# Designing a minibinder for bear prostate and testis expressed protein 1

The target is prostate and testis expressed protein 1, from the bear family, Ursidae.

Target sequence, possibly a single domain: MTDIVQCRMCHIQFPGERCSRGRGICTAAEDEGCMTGRIFKKDGTLWLTFMGCLKNCANVDKIKWSVYWVKFRCCRGYDLCNEIL

Starting 92-residue minibinder: KSLKEIRTLKQVSKRLLKVLDLKEKEVKQFYKQQIKKVKKKGGKNAKKKIKQLKKDYKKDEGQYKEARKAAKEMLKELNEEEKEEEKKEKHQ

Co-folded model of the target and the binder:
């Protein structure tokens, strides 16, 4: 890959709020993708979201972490594509 | 799981540990400041307000500690899975 894409960066965002920490843009290198990760509580409600650039990004569906579960999505199609993930 | 998936999950687990640690510190400072404000104002209900703030903090702290424990356990499992998958590749 020779293309570079810009991704939305946010280290911590709670539902219905603006990014709490680390809002910005990161530049994904050829081996990186834009990522949006979400952590859900046991009852299915969203607890927090984080976004950024991730090396060798691969989608991950519904992985249990104790009483939480997580979902990650990756994209590279256009700048800031991870904002709508 | 493939090695690519295992390695992606490891990166995410490490990033999540960092995010949860940063948020826990932020929450601790927030409640510390709120308690300080109530102490400065004083008043009839100051002790009651401080007690409630400490209760709220304990609840929030518990969620972050539980999530961090889960992420650490997942990372340990992923490290073990990675070793097994790498061993399979060497024997092929």

All structures and binding effects here come from computation, and none has been measured.

## The binder's two helices

What do you predict Q11Y in helix 1 and Y64V in helix 2 will do to target engagement?

Result: Probably nothing. Neither the start nor this variant settles into a reliable pose, so there are no contacts to interpret. The start remains the current lead.

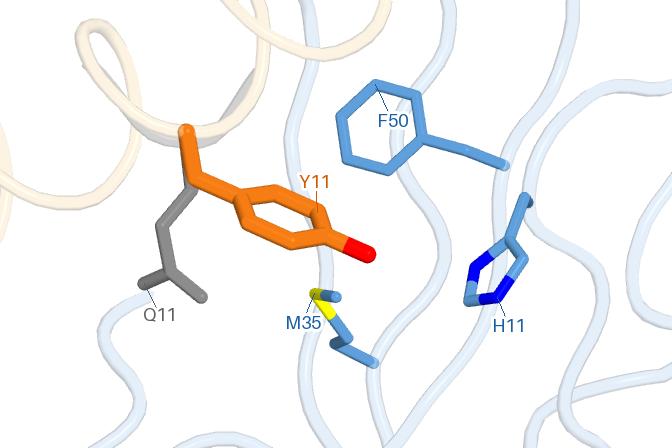
Q11Y near target His11, Met35 and Phe50, with the designs overlaid; close-ups show old side chains gray, new ones orange and target residues blue. These views use one predicted model apiece and draw its polar contacts as dashes; some don't hold up in repeat predictions, and the text doesn't count them.

Suppose we swap in T8M on helix 1. Is that an upgrade for binding?

Result: Yes, a predicted upgrade. With Thr8 the binder has no dependable pose, whereas Met8 nestles against target Leu54, Cys57, Val60 and Phe72. The longer, nonpolar side chain likely anchors the helix in this hydrophobic patch. This variant becomes the current lead.

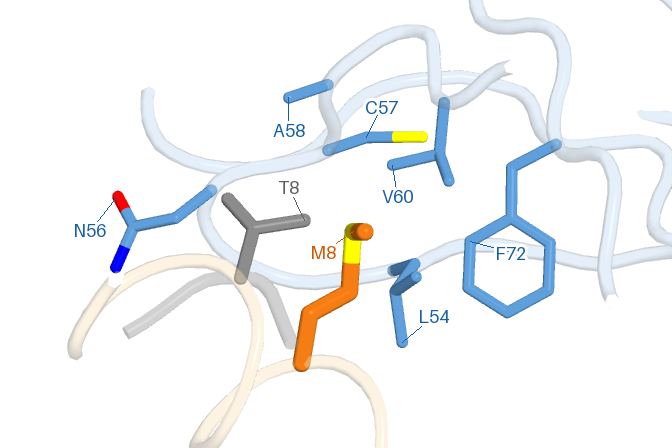
T8M with target Leu54, Cys57, Val60 and Phe72.

Following A67V on helix 2, how does the binder compare with the current lead?

Result: It is predicted to bind better. Ala67 rests on target Trp47, while Val67 also reaches target Phe14 and Leu48. Valine's extra methyl groups probably fill space among these oily side chains. The mutation is carried forward.

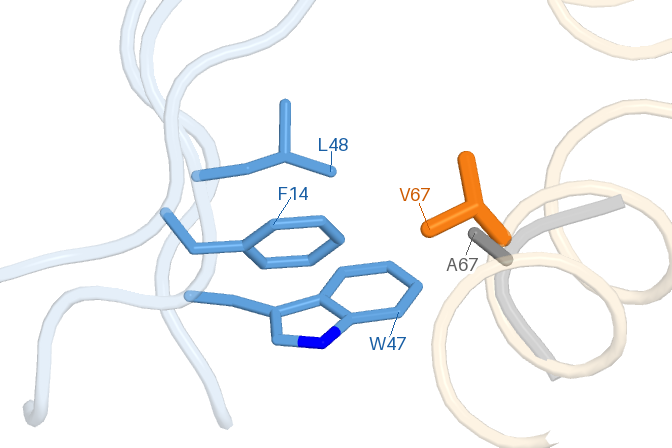
A67V with target Phe14, Trp47 and Leu48.

Should we expect the charge reversals K4E and E77K to leave binding intact, or change it?

Result: Leave it intact, in the model. On helix 1, Lys4 leans on target Asn56; on helix 2, Glu77 just grazes target Ser66. Neither replacement keeps a steady contact, suggesting these touches contribute little here. Neither is kept.

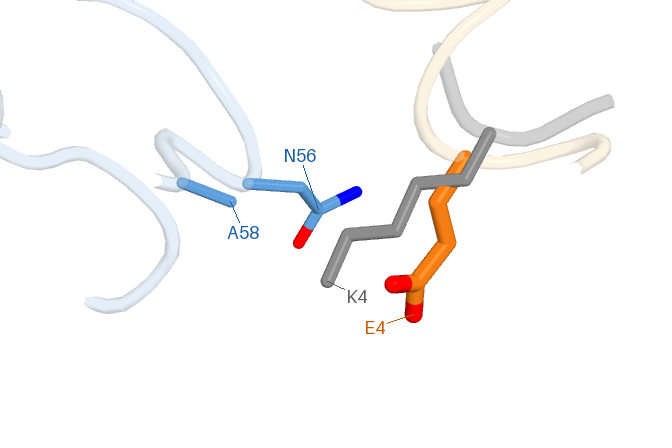
K4E with target Asn56 and Ala58.

## Around target Arg21 and Phe14

What consequence do you predict for E26D on helix 1?

Result: Probably no change in engagement. Glu26 forms a salt bridge with target Arg21, and so does the shorter Asp26, perhaps because arginine is flexible enough to accommodate either. The current lead stands.

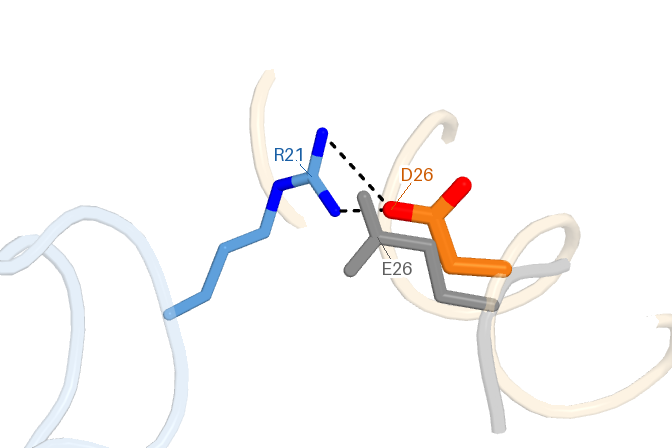
E26D with target Arg21.

Suppose we try L22E, a turn earlier on that helix. Is it an upgrade?

Result: No, the prediction is more of a wash. Leu22 lies against target Arg21, while Glu22 finds no lasting partner despite its complementary charge. That packing seems dispensable, and the variant is set aside.

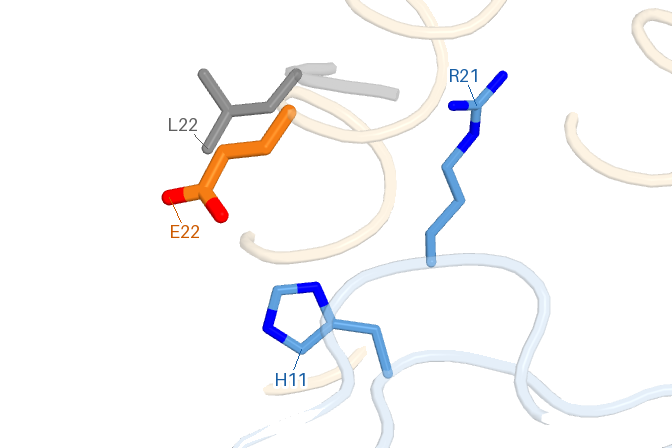
L22E with target His11 and Arg21.

After Y64L on helix 2, how does binding compare with the current lead?

Result: It is modelled as worse. Tyr64 packs against target Phe14, but Leu64 holds no steady contact, and binder Lys1 and Glu5 lose contacts far away. The aromatic ring may help seat the whole binder, a role the earlier Y64V could not reveal without a reliable pose. Tyr64 stays.

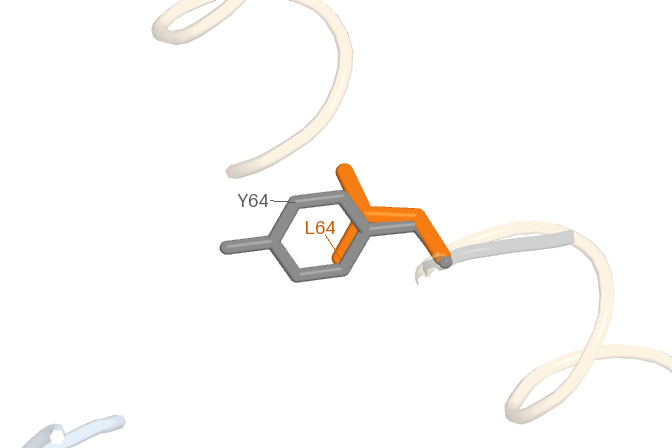
Y64L with the designs overlaid and no target residue near enough to draw.

Should we expect L22F to preserve binding, or change it?

Result: Preserve it, by prediction. Phe22 rests on target Arg21 as Leu22 does. Aromatic rings can pair well with arginine, but this one brings no evident benefit, so Leu22 remains.

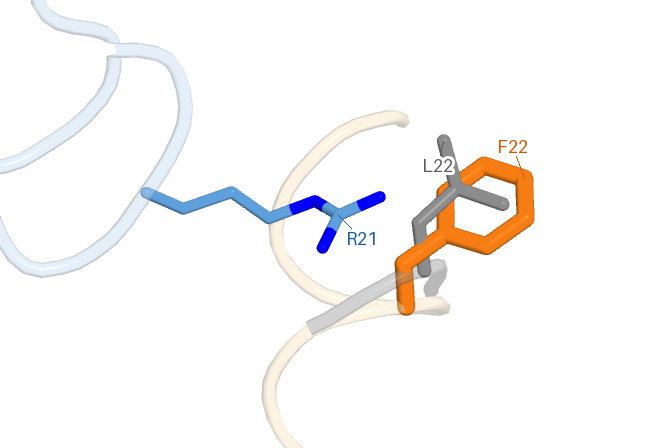
L22F with target Arg21.

## Around target Trp47, Phe72 and Trp65

What do you predict for engagement with E66D on helix 2?

Result: Probably no change. Both Glu66 and Asp66 lie against target Trp47, so the shorter acid appears adequate in this setting. The current lead is unchanged.

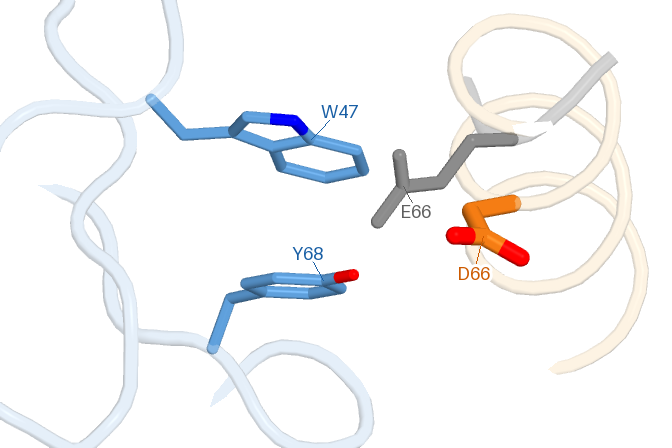
E66D with target Trp47 and Tyr68.

Suppose we combine L9E on helix 1 with E77K. Is that an upgrade?

Result: No, a large predicted downgrade. Leu9 packs on target Phe72 and Glu77 skims target Ser66, but the variant has no reliable pose. Since E77K was tolerated alongside K4E, the likelier cause is L9E, which puts a charge against a hydrophobic surface. Both are dropped.

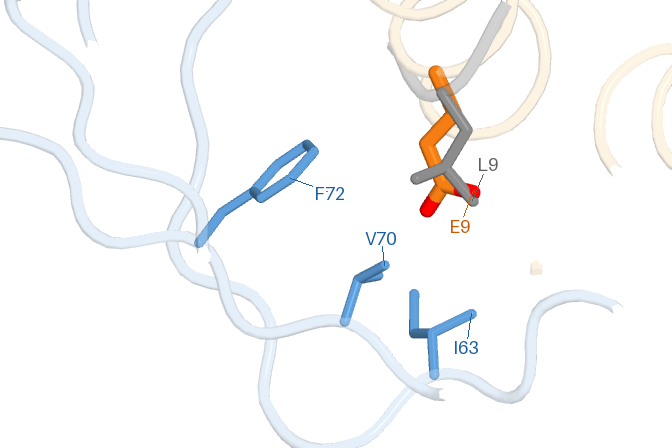
L9E near target Ile63, Val70 and Phe72, with the designs overlaid.

Following Q11H on helix 1, how does the binder compare with the current lead?

Result: It is expected to bind worse. Gln11 touches target Leu54 and hydrogen-bonds to the backbone of target Lys55. The new histidine keeps only the packing, probably because its ring cannot place a polar group where the flexible amide does. Gln11 stays.

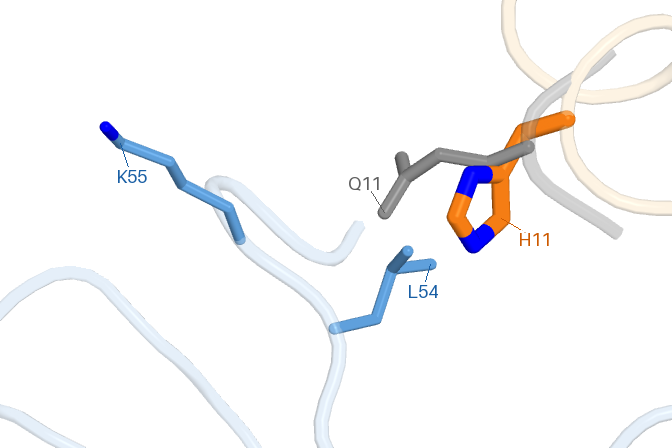
Q11H with target Leu54 and Lys55.

Should we expect A71S and M74E, both on helix 2, to leave binding intact or change it?

Result: Change it for the better, according to the model. Ala71 has no steady partner, whereas Ser71 touches target Trp65. Met74 packs on target Trp65 and Tyr68; Glu74 keeps the former and trades the latter for a hydrogen bond to the backbone of target Ser66. Binder Leu16 also gains contact with that tryptophan. Polar groups may suit this junction of strand and loop, though neither mutation can be credited alone. The variant becomes the current lead.

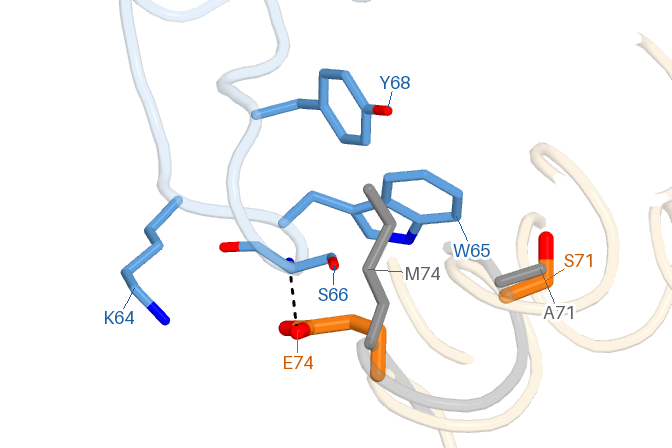
M74E and A71S with target Trp65, Ser66 and Tyr68.

What do you predict for E66D in this background?

Result: Probably much weaker engagement. Here Glu66 both packs on target Trp47 and hydrogen-bonds to target Tyr68. Asp66 keeps only the packing, and binder Lys4 and Gln11 lose contacts too. One methylene shorter, aspartate apparently cannot reach the tyrosine. The earlier lead had no such bond to lose, which may explain why the same mutation was harmless then. Glu66 stays.

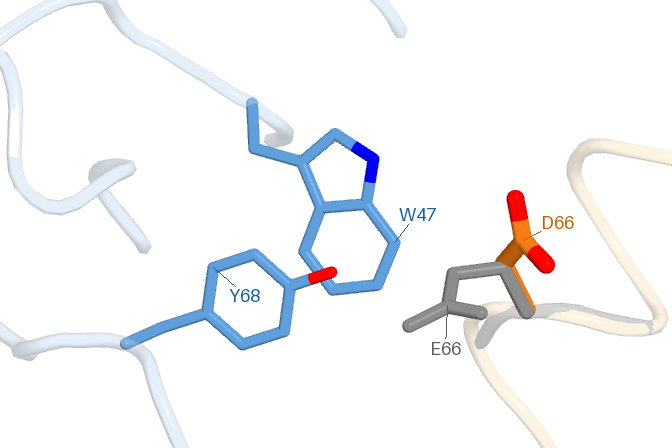
E66D with target Trp47 and Tyr68.

## Along helix 1 and across to helix 2

Suppose we swap in L22I. Does binding get an upgrade?

Result: No, the computed outcome is a wash. Ile22 only brushes target Arg21, on which Leu22 packs. Like glutamate and phenylalanine before it, isoleucine suggests a forgiving position. The current lead stands.

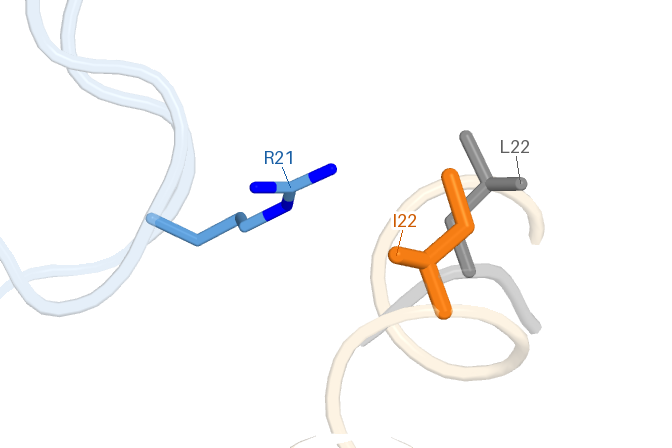
L22I with target Arg21.

With L16H and V19T on helix 1, how does the binder compare with the current lead?

Result: It is predicted to bind far worse. Leu16 packs on target Ile12 and Trp65, and Val19 on target His11 and Arg21, but the variant has no dependable pose. Both mutations add polarity to a nonpolar face, plausibly making it costlier to bury. Their shares cannot be separated, and neither is kept.

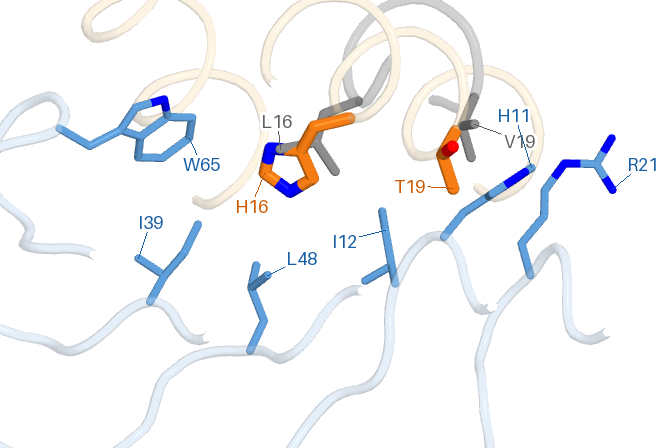
L16H and V19T near target His11, Ile12, Arg21 and Trp65, with the designs overlaid.

Should we expect K4R and V67T to leave binding intact, or change it?

Result: Change it for the worse, by prediction. Arg4 retains lysine's packing on target Asn56 and Ala58 and adds hydrogen bonding to the backbone of target Asn56 and Cys57. Thr67, however, scarcely reaches target Trp47 and Leu48, where Val67 packs. A hydroxyl in that oily patch may cost more than arginine gains, though neither mutation is tested alone. Both are dropped.

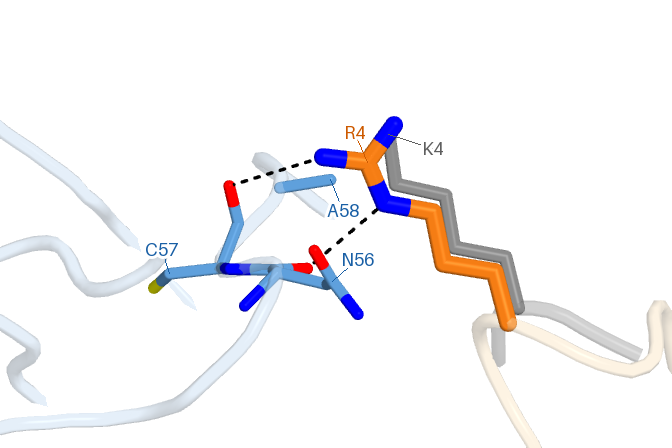
K4R with target Asn56, Cys57 and Ala58.

What consequence do you predict for R15Y on helix 1 with E74D on helix 2?

Result: Probably much weaker engagement. Arg15 hydrogen-bonds to the backbone of target Cys53, while Glu74 bonds to that of target Ser66 and packs on target Trp65. The variant loses its reliable pose. Tyrosine lacks arginine's flexible, charged tip and aspartate lacks glutamate's reach, so either could be responsible. The current lead stays.

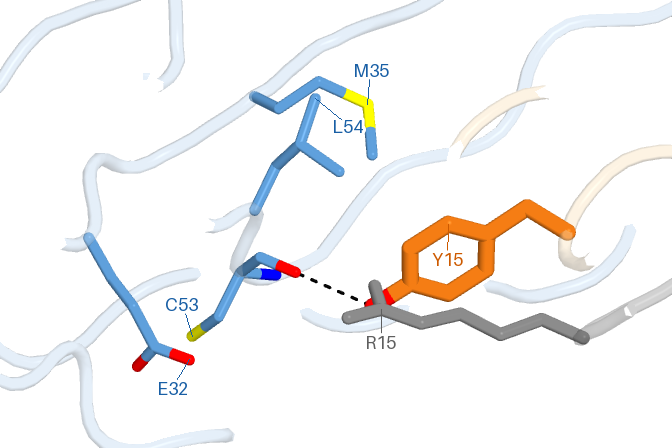
R15Y with target Glu32, Met35, Cys53 and Leu54.

Suppose we pair K1Q, in the binder's N-terminal loop, with E26D. Is that an upgrade?

Result: No, a large modelled downgrade. Lys1 packs on target Ile63 and hydrogen-bonds to the backbone of target Lys64, whereas Gln1 merely grazes the isoleucine. Asp26 preserves the salt bridge to target Arg21. That points toward K1Q, although E26D alone was tolerated only in an earlier lead. Neither is kept.

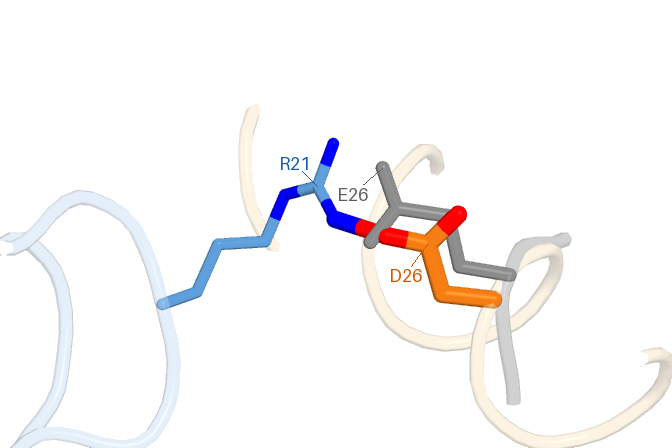
E26D with target Arg21.

Following L16F on helix 1 and Q63K on helix 2, how does binding compare with the current lead?

Result: It is predicted to be better. Phe16 keeps leucine's contacts with target Ile12 and Trp65 and extends to target Ile39 and Phe50. Lys63 packs on target Phe14, as Gln63 does, and adds a salt bridge to target Glu17. Fuller hydrophobic packing and the new charge pair could each help. Both mutations are carried forward.

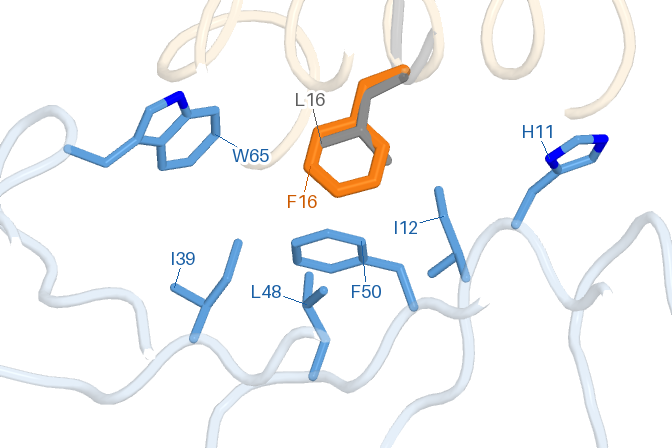
L16F with target Ile12, Ile39, Phe50 and Trp65.

## The interface as a whole

The best design carries T8M, L16F, Q63K, A67V, A71S and M74E. It has a confidently modelled interface and is predicted to bind far better than the start.

Final sequence: KSLKEIRMLKQVSKRFLKVLDLKEKEVKQFYKQQIKKVKKKGGKNAKKKIKQLKKDYKKDEGKYKEVRKASKEELKELNEEEKEEEKKEKHQ

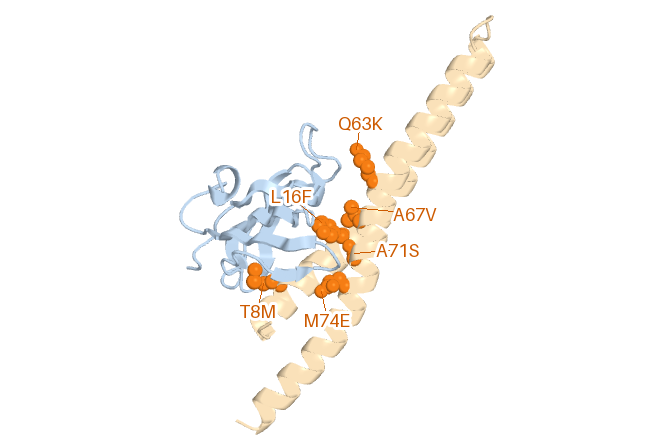
The final complex, with the target pale blue, the binder pale orange and side chains that differ from the start as orange spheres.

What does this target want from a binder? The predictions favor nonpolar side chains large enough to fill the hydrophobic patches on its strands. Binder Met8 and Leu9 cover the area around target Phe72, binder Phe16 reaches between target Ile12, Phe50 and Trp65, and binder Val67 meets target Phe14 and Trp47. Binder Val19 extends this face, and binder position 64 favors tyrosine over leucine beside target Phe14.

Around that core, the predictions favor polar side chains with enough reach. Binder Gln11, Arg15 and Glu74 bond to the target's backbone, binder Glu66 to target Tyr68, and binder Lys63 pairs with target Glu17. Binder Lys1, against target Ile63, also looks worth keeping. Binder position 22 accepts varied chemistry, and either acid at binder position 26 pairs with target Arg21.

The predictions weigh against polar or charged replacements at binder positions 9, 16, 19 and 67, and against shortening the glutamates at 66 and 74, though much of that evidence comes from paired mutations. They also favor retesting a seemingly harmless mutation whenever the interface around it changes.